# Side-chain swaps in a minibinder against a purine nucleotide hydrolase

The starting design is a helical minibinder of 94 residues. It lays its second and third helices against a loop-rich surface of its target, an oxidized purine nucleoside triphosphate hydrolase from Verrucomicrobiota.

Target sequence: MSAFGAAGCTQVNAQNPLARTLDWSNWQPRQRANLCFVLRGAEILLIRKKRGFGAGKINGPGGKVDPGETALESALRETYEELGIRPLDAEQRGELHFQFRENSYSLHCAVFVAFQFAGEPHETEEALPLWTPLDRIPYHEMWEDDRHWLPLLVRGEHFAGYFEFEGERLLSHEIVVRH

Starting design: SRRKKTPKEKKEIKKQIRKDFKELKKLLKELQKMVAEGKVNEEEFKEKYKKAVAVLQDIVKNLIKVSEDKKLRETEQKLYKILLSIYLQAKAQQ

Computed backbone of the complex, before any changes:
């Protein structure tokens, strides 16, 4: 009966006839994670993941929230572990909700952005750093959802994203821009 | 760096890191006082904050070269968290 969209929000629903519309209002994630992006001039700091979920893909720095951590604490720890840098002004810009159909895995991801950091990005056992021009973000090497929300982050928008996957295939997406 | 550091070179790097820790702790103490006094919009606060960031930058760059030293890593992490707390408190007052 009621719609969950808000005034001033853009919603895009998938058209997969085999999918059921997920009710995100009662959704609960099994896992919480984060991403922390550093923007510098006309570049964004991405990584090529070497290990774990999504290994081989290009992604933002980040990972799972450990017991007892806030999302921000986790984002800062993971950025240091993966790249050797200390973000100084990280702030949350969005959140992402992922439901994987094949195994019922569900993930909530807080998305942070920072403009200042200490240290120099360097290759670690976890990741290879990639300063990437904003106009050449390699979406074809990234998870399929990234093209739908990363431009919003780059523009300075606040957003929420809702995505259903089957394996690496994006089945549906919905984006809400917030203020 | 490009090559492994000798024990003598690592000792010199650790000595520099400890010197930088002392400077950073002094700056953080002064910044914390200025936050408590509501002086976050003053030019002196902004200048001291920039200096603290520059000192932390040097520490983080050097710590990579002696990454096995757990005590140095724990000290750096503690000081980084204090700097973040100062940033957040200052932003809340602005």
């Amino acid at each position: 009966m009621s719609a969950f969209g808000a005034a001033g929000c853009t919603q895009v629903n998938a058209q997969n006839p085999l999918a059921r519309t997920l009710d995100w209002s009662n959704w609960q994630p099994r896992q919480r994670a984060n991403l922390c992006f550093v923007l510098r001039g006309a570049e964004i700091l991405l990584i090529r993941k070497k290990r774990g979920f999504g290994a081989g893909k290009i992604n933002g720095p980040g990972g799972k929230v450990d017991p007892g951590e806030t999302a921000l604490e986790s984002a800062l720890r993971e950025t240091y572990e993966e790249l050797g840098i200390r973000p100084l002004d990280a702030e949350q810009r969005g959140e992402l909700h992922f439901q994987f159909r094949e195994n019922s895995y569900s993930l909530h991801c807080a998305v942070f952005v920072a403009f200042q950091f200490a240290g120099e990005p360097h290759e670690t056992e976890e990741a290879l750093p990639l300063w990437t021009p904003l106009d050449r973000i390699p979406y074809h090497e990234m998870w399929e959802d990234d093209r739908h929300w990363l431009p919003l982050l780059v523009r300075g928008e606040h957003f929420a994203g809702y995505f259903e996957f089957e394996g690496e295939r994006l089945l549906s997406h919905e984006i809400v821009v917030r203020h | 760096s490009r090559r492994k550091k000798t024990p003598k070179e690592k000792k010199e790097i650790k000595k520099q890191i400890r010197k930088d820790f002392k400077e950073l702790k002094k700056l953080l103490k002064e910044l914390q006082k200025m936050v408590a006094e509501g002086k976050v919009n003053e030019e002196e606060f902004k200048e001291k904050y920039k200096k603290a960031v520059a000192v932390l930058q040097d520490i983080v760059k050097n710590l990579i070269k002696v990454s096995e030293d757990k005590k140095l890593r724990e000290t750096e992490q503690k000081l980084y968290k204090i700097l973040l707390s100062i940033y957040l408190q200052a932003k809340a007052q602005q």

Binder helix 2 follows the target loop from Ala118 to His122, while helix 3 covers the target stretch from Arg86 to Glu91. Both helices touch the target's Leu88. Every structure and every effect on binding here is a computational prediction, with nothing measured.

## 1. Y80E

Could Y80E boost the binder's affinity for the target? No, it is predicted to reduce binding sharply.

Binder Tyr80, on helix 3, rests against the target's Leu76, Arg86, Pro87 and Leu88 and hydrogen-bonds to the Pro87 backbone. With glutamate there, the binder cannot be placed reliably. Despite the nearby arginine, a carboxylate probably suits this site poorly, since it neither covers nonpolar surface well nor donates a hydrogen bond.

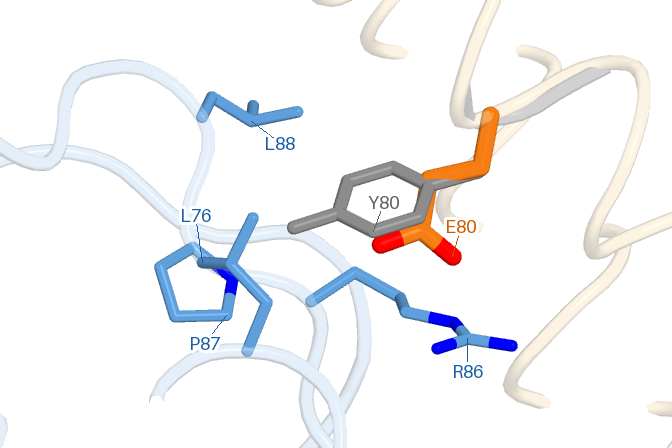
Y80E is laid onto the earlier pose, with the old side chain gray, the new one orange, and target Leu76, Arg86, Pro87 and Leu88 blue. Dashes in these pictures mark polar contacts in a single prediction; the text goes by what most predictions agree on, which may be fewer bonds.

## 2. Y80V

Does Y80V favour binding or disfavour it? The prediction strongly disfavours it.

Again no dependable binding arrangement emerges, so charge cannot be the only difficulty at this position. Valine is nonpolar, but it is probably too short to fill the ring's space, and it has no hydroxyl to offer the backbone of target Pro87.

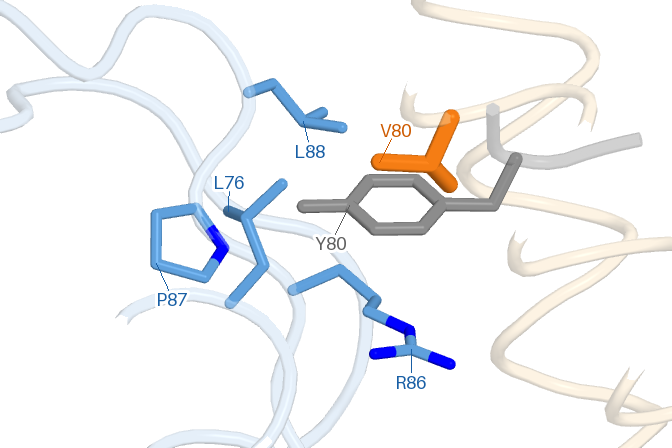
Y80V is shown beside target Leu76, Arg86, Pro87 and Leu88.

## 3. V60Y

If V60Y is introduced, does binding go down? Yes, predicted binding drops steeply.

Binder Val60, on helix 2, lies against target Ala118 and Gly119, small residues that let the helix come close. The mutant has no trustworthy placement to inspect, but a plausible reading is that an aromatic ring is too bulky for the gap.

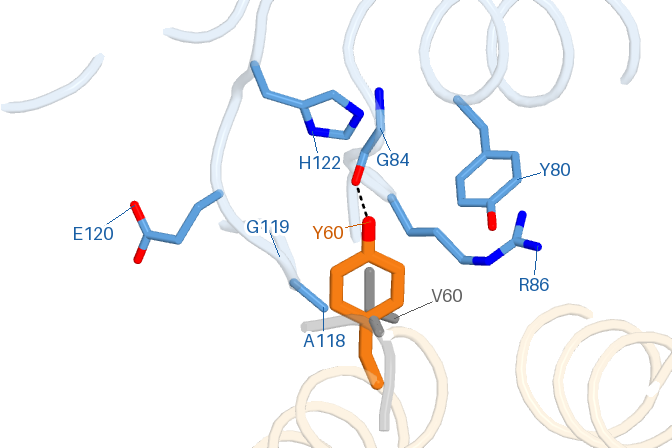
V60Y is shown with target Tyr80, Gly84, Arg86, Ala118, Gly119, Glu120 and His122.

## 4. L88Y

If L88Y were made, would binding suffer? No, it is predicted to improve greatly.

The binder's own Leu88, on helix 3, has no lasting contact with the target. Tyrosine reaches target Leu72 and hydrogen-bonds to the backbone of target Ala90. Its length and polar tip appear to put an idle position to work, outweighing the loss of packing between binder Lys91 and target Glu91. This mutant becomes the best design so far.

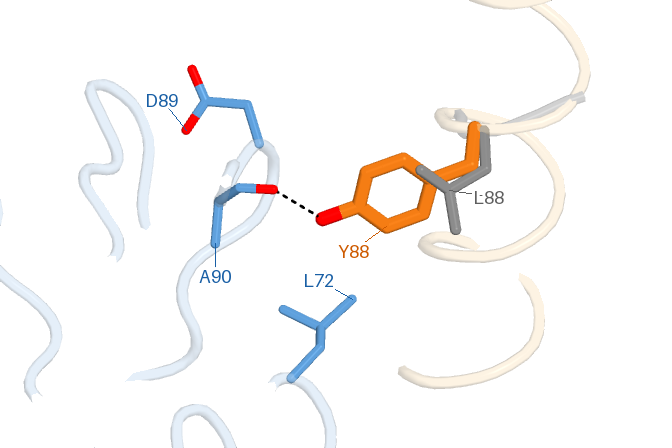
L88Y is shown near target Leu72, Asp89 and Ala90.

## 5. K61N

Would you expect K61N to loosen the binder's hold on the target? No, the computed hold tightens.

Binder Lys61 forms a salt bridge with target Glu120 in the starting design, but in the best design so far it only leans on target Gly119. Asparagine makes a hydrogen bond to the Glu120 backbone. A short amide may match this loop's exposed backbone better than a long, flexible lysine does. K61N is carried forward with L88Y.

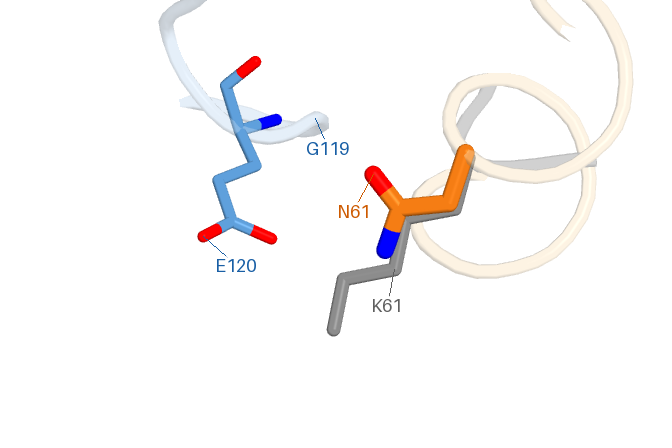
K61N is shown next to target Gly119 and Glu120.

## 6. L63Y+Y88N

Could L63Y+Y88N strengthen binding? No, the pair is predicted to weaken it greatly.

Binder position 63 only grazes the target's Tyr80, whether it holds leucine or tyrosine. Binder Asn88 loses both the contact with target Leu72 and the hydrogen bond to target Ala90, presumably for lack of reach. Meanwhile, binder Arg73 settles against target Tyr80 and comes near target Arg86, a like charge. Losing the tyrosine at 88 is a likely cause, though neither swap is tested alone.

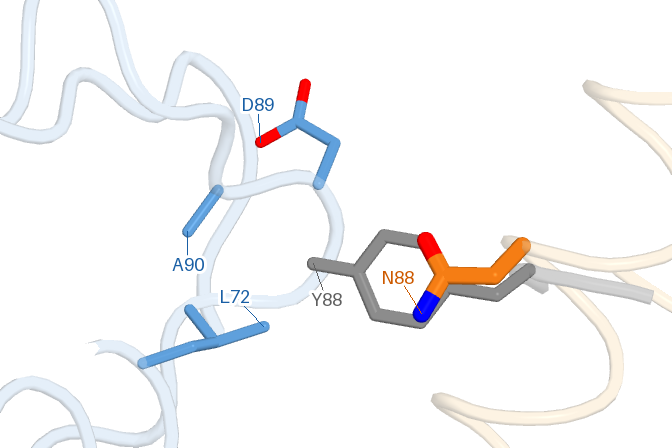
Y88N is shown with target Leu72, Asp89 and Ala90.

## 7. K65S

Does K65S favour binding or disfavour it? Neither, it seems from the prediction.

Binder position 65 is on helix 2, but neither lysine nor serine engages the target consistently, which fits the level result. The swap is not kept.

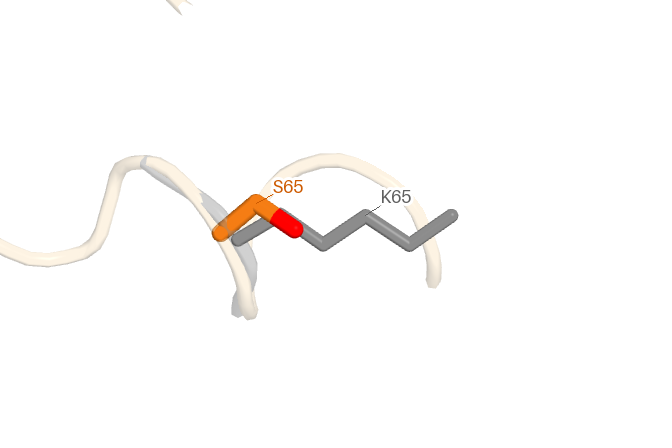
K65S is shown with no target residue close enough to draw.

## 8. Q57L

So if Q57L goes in, does binding go down? Yes, modelled binding falls a long way.

Binder Gln57 lies against target Ala118 and Gly119 and hydrogen-bonds to the Gly119 backbone. Leucine touches the same residues but cannot make that bond. It probably covers a polar backbone group without giving it a partner, a cost that a greasier contact does not repay.

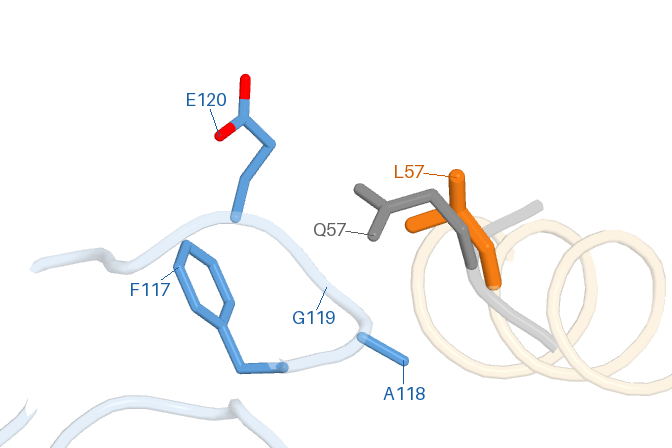
Q57L is shown along target Phe117, Ala118, Gly119 and Glu120.

## 9. L56I

If L56I were made, would binding suffer? Yes, it is predicted to suffer.

Binder Leu56 sits against target Ala118, whereas isoleucine hardly reaches it. The two side chains are the same size, but isoleucine branches closer to the backbone, which may draw bulk away from the point of contact. Leucine stays.

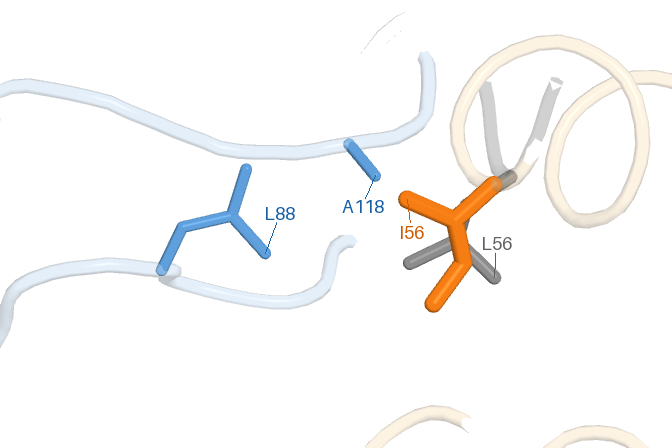
L56I is shown with target Leu88 and Ala118.

## 10. K25E+Y87H

Would you expect K25E+Y87H to loosen the binder's hold? No, the predicted hold is about the same.

Binder position 25, on helix 1, makes no sustained target contact with either charge. On helix 3, His87 rests against target Asp89 just as Tyr87 does, so a smaller ring seems adequate, at least in this pairing. Neither swap is carried forward.

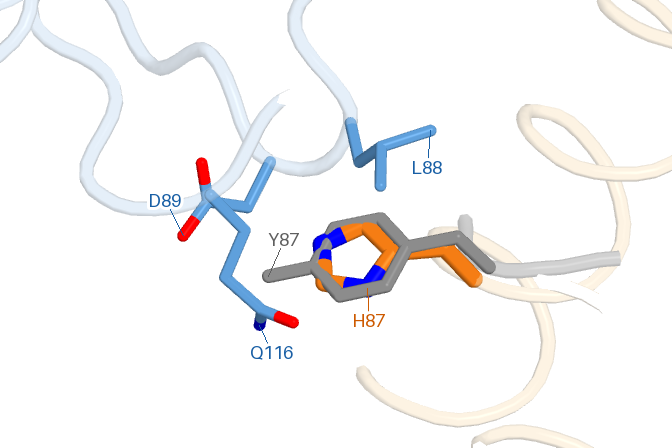
Y87H is shown beside target Leu88, Asp89 and Gln116.

## 11. Y80W

Could Y80W boost affinity for the target? No, computed binding is much weaker.

In the best design so far, binder Tyr80 touches target Arg86, Pro87 and Leu88. Tryptophan keeps the Arg86 contact and the hydrogen bond to the Pro87 backbone, and it reaches target Leu76, but it no longer nestles against Pro87 and Leu88. An aromatic hydrogen-bond donor is apparently not enough, and the shape of the ring seems to matter too.

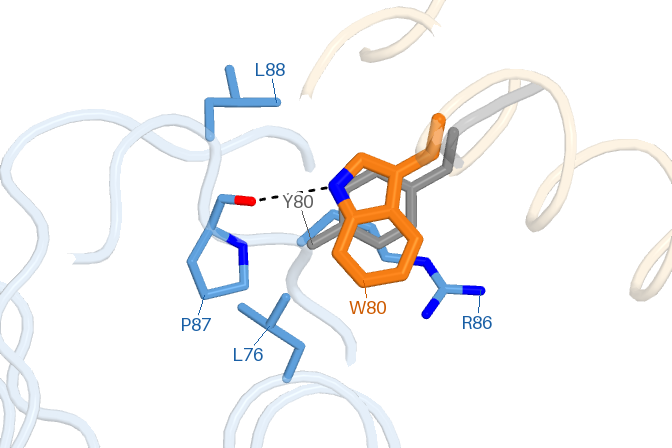
Y80W is shown among target Leu76, Arg86, Pro87 and Leu88.

## 12. V53R+L83Q

Does V53R+L83Q favour binding or disfavour it? It is predicted to disfavour binding heavily.

Binder Arg53 keeps valine's contact with target Leu88 and adds a hydrogen bond to target Gln116. Binder Gln83 meets that same leucine more fully than Leu83 does, and binder Tyr87 gains a hydrogen bond to target Glu91. These gains do not explain the loss. Surrounding a leucine with polar groups may be costly, but the blame cannot be assigned to either swap.

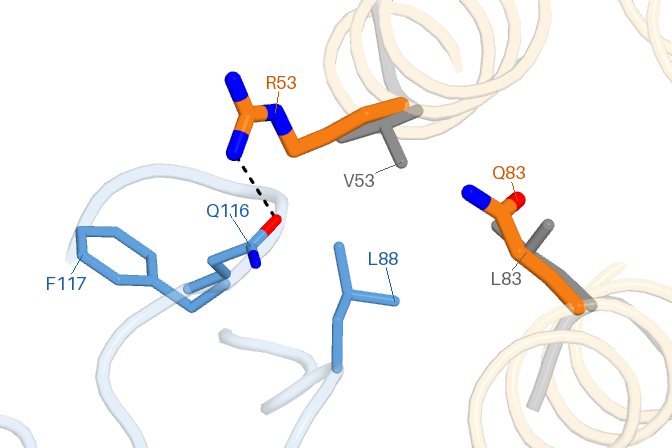
V53R+L83Q is shown with target Leu88, Gln116 and Phe117.

## 13. Q57S+K65D

If Q57S+K65D is introduced, does binding go down? No, predicted binding goes up.

Binder Ser57 gives up packing against target Gly119 but keeps the Ala118 contact and the hydrogen bond to the Gly119 backbone, the bond that leucine lacks. Binder Asp65 has no regular partner on the target. Elsewhere, binder Asn61 closes onto target Gly119 and Glu120, and binder Leu83 onto target Leu88.

A smaller polar residue at 57 may let the binder settle closer, although the charge reversal at 65 could also contribute. Both swaps join the best design so far.

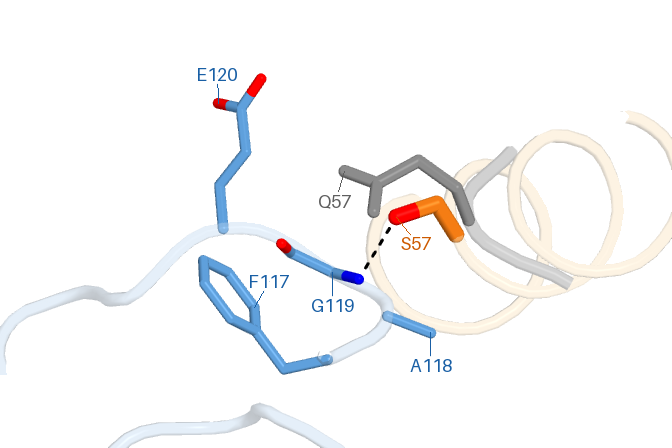
Q57S is shown along target Phe117, Ala118, Gly119 and Glu120.

## 14. Y49F

If Y49F were made, would binding suffer? No, it is expected to hold steady.

Binder Tyr49, on helix 2, only brushes target Leu88 and Gln116. Without its hydroxyl, the ring sits more firmly against that leucine. Binder Val53 also gains contact with target Ala118, and binder Leu84 with target Leu76. The extra contacts bring no clear predicted benefit, and Tyr49 stays.

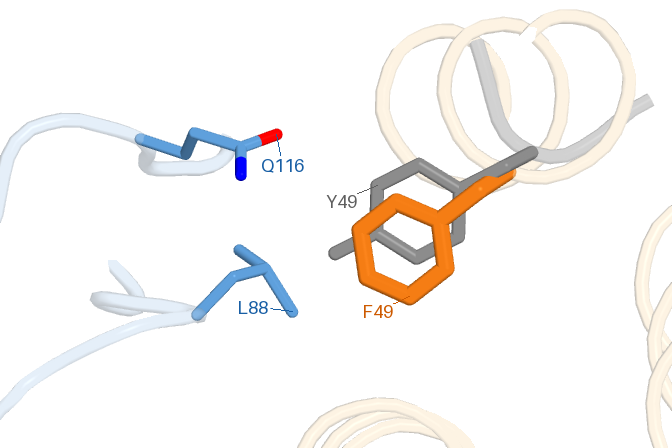
Y49F is shown near target Leu88 and Gln116.

## 15. Y80Q+Y88W

Would you expect Y80Q+Y88W to loosen the binder's hold? Yes, the modelled hold loosens drastically.

The swaps replace the binder tyrosines that hydrogen-bond to the backbone of target Pro87 and Ala90, and the mutant finds no convincing position on the target. The other results at binder position 80 make Y80Q a reasonable suspect, but the effect of Y88W alone is unknown.

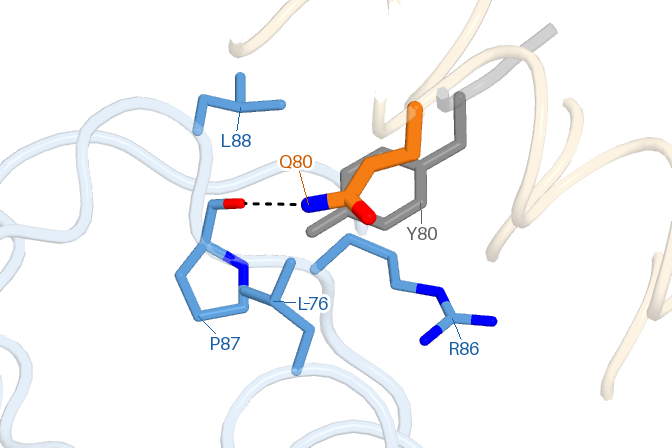
Y80Q is shown with target Leu76, Arg86, Pro87 and Leu88.

## 16. Y87W

Could Y87W boost binding? No, binding is predicted to stay level.

Binder Trp87 lies against target Asp89, as tyrosine and histidine do. This position appears to accept rings of different sizes without rewarding extra surface, and the swap is not kept.

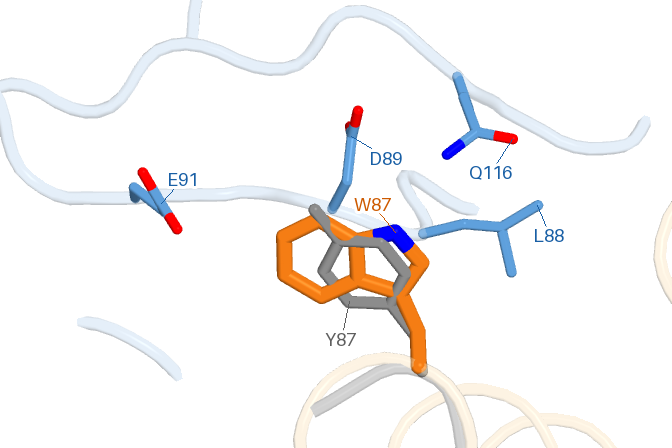
Y87W is shown beside target Leu88, Asp89, Glu91 and Gln116.

## The best design and what the target wants

The best design overall is mutant 13, which carries Q57S+K61N+K65D+L88Y. Its interface is confidently modelled, and it is predicted to bind far better than the starting design.

Final design: SRRKKTPKEKKEIKKQIRKDFKELKKLLKELQKMVAEGKVNEEEFKEKYKKAVAVLSDIVNNLIDVSEDKKLRETEQKLYKILLSIYYQAKAQQ

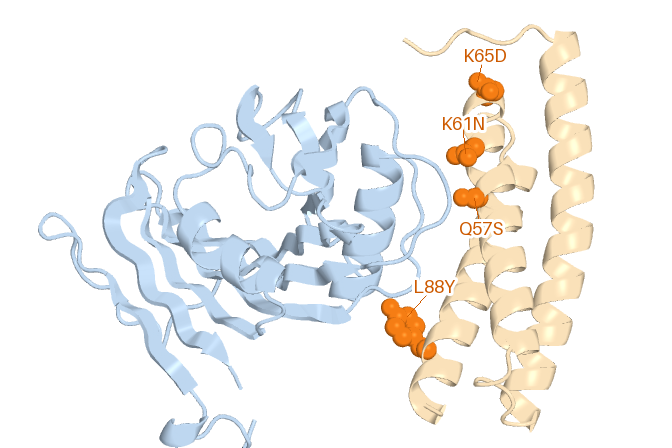
The final complex is shown with the target pale blue, the binder pale orange, and the side chains that differ from the start as orange spheres.

The predictions favour side chains that fit closely against the target's loops and hydrogen-bond to their backbone. On binder helix 3, that means tyrosine at 80 for target Pro87 and tyrosine at 88 for target Ala90. On helix 2, it means hydrogen-bonding side chains at 57 and 61, with serine and asparagine serving target Gly119 and Glu120 in the best combination tried.

Nonpolar contacts surround these bonds. Binder Val53, Leu83 and Leu84 gather around target Leu88, while binder Leu56, Val60 and Ile64 meet target Ala118, Gly119 and His122, respectively. Salt bridges join binder Glu76 to target Arg86 and binder Lys91 to target Glu91, though no swap tests them. Binder positions 25, 49 and 87 seem tolerant of the changes tried.

The predictions argue against replacing binder Tyr80, even with tryptophan, and against a bulky ring at 60, isoleucine at 56, or a side chain at 57 that cannot hydrogen-bond. They also disfavour the pairs L63Y+Y88N and V53R+L83Q, the latter despite its added hydrogen bonds.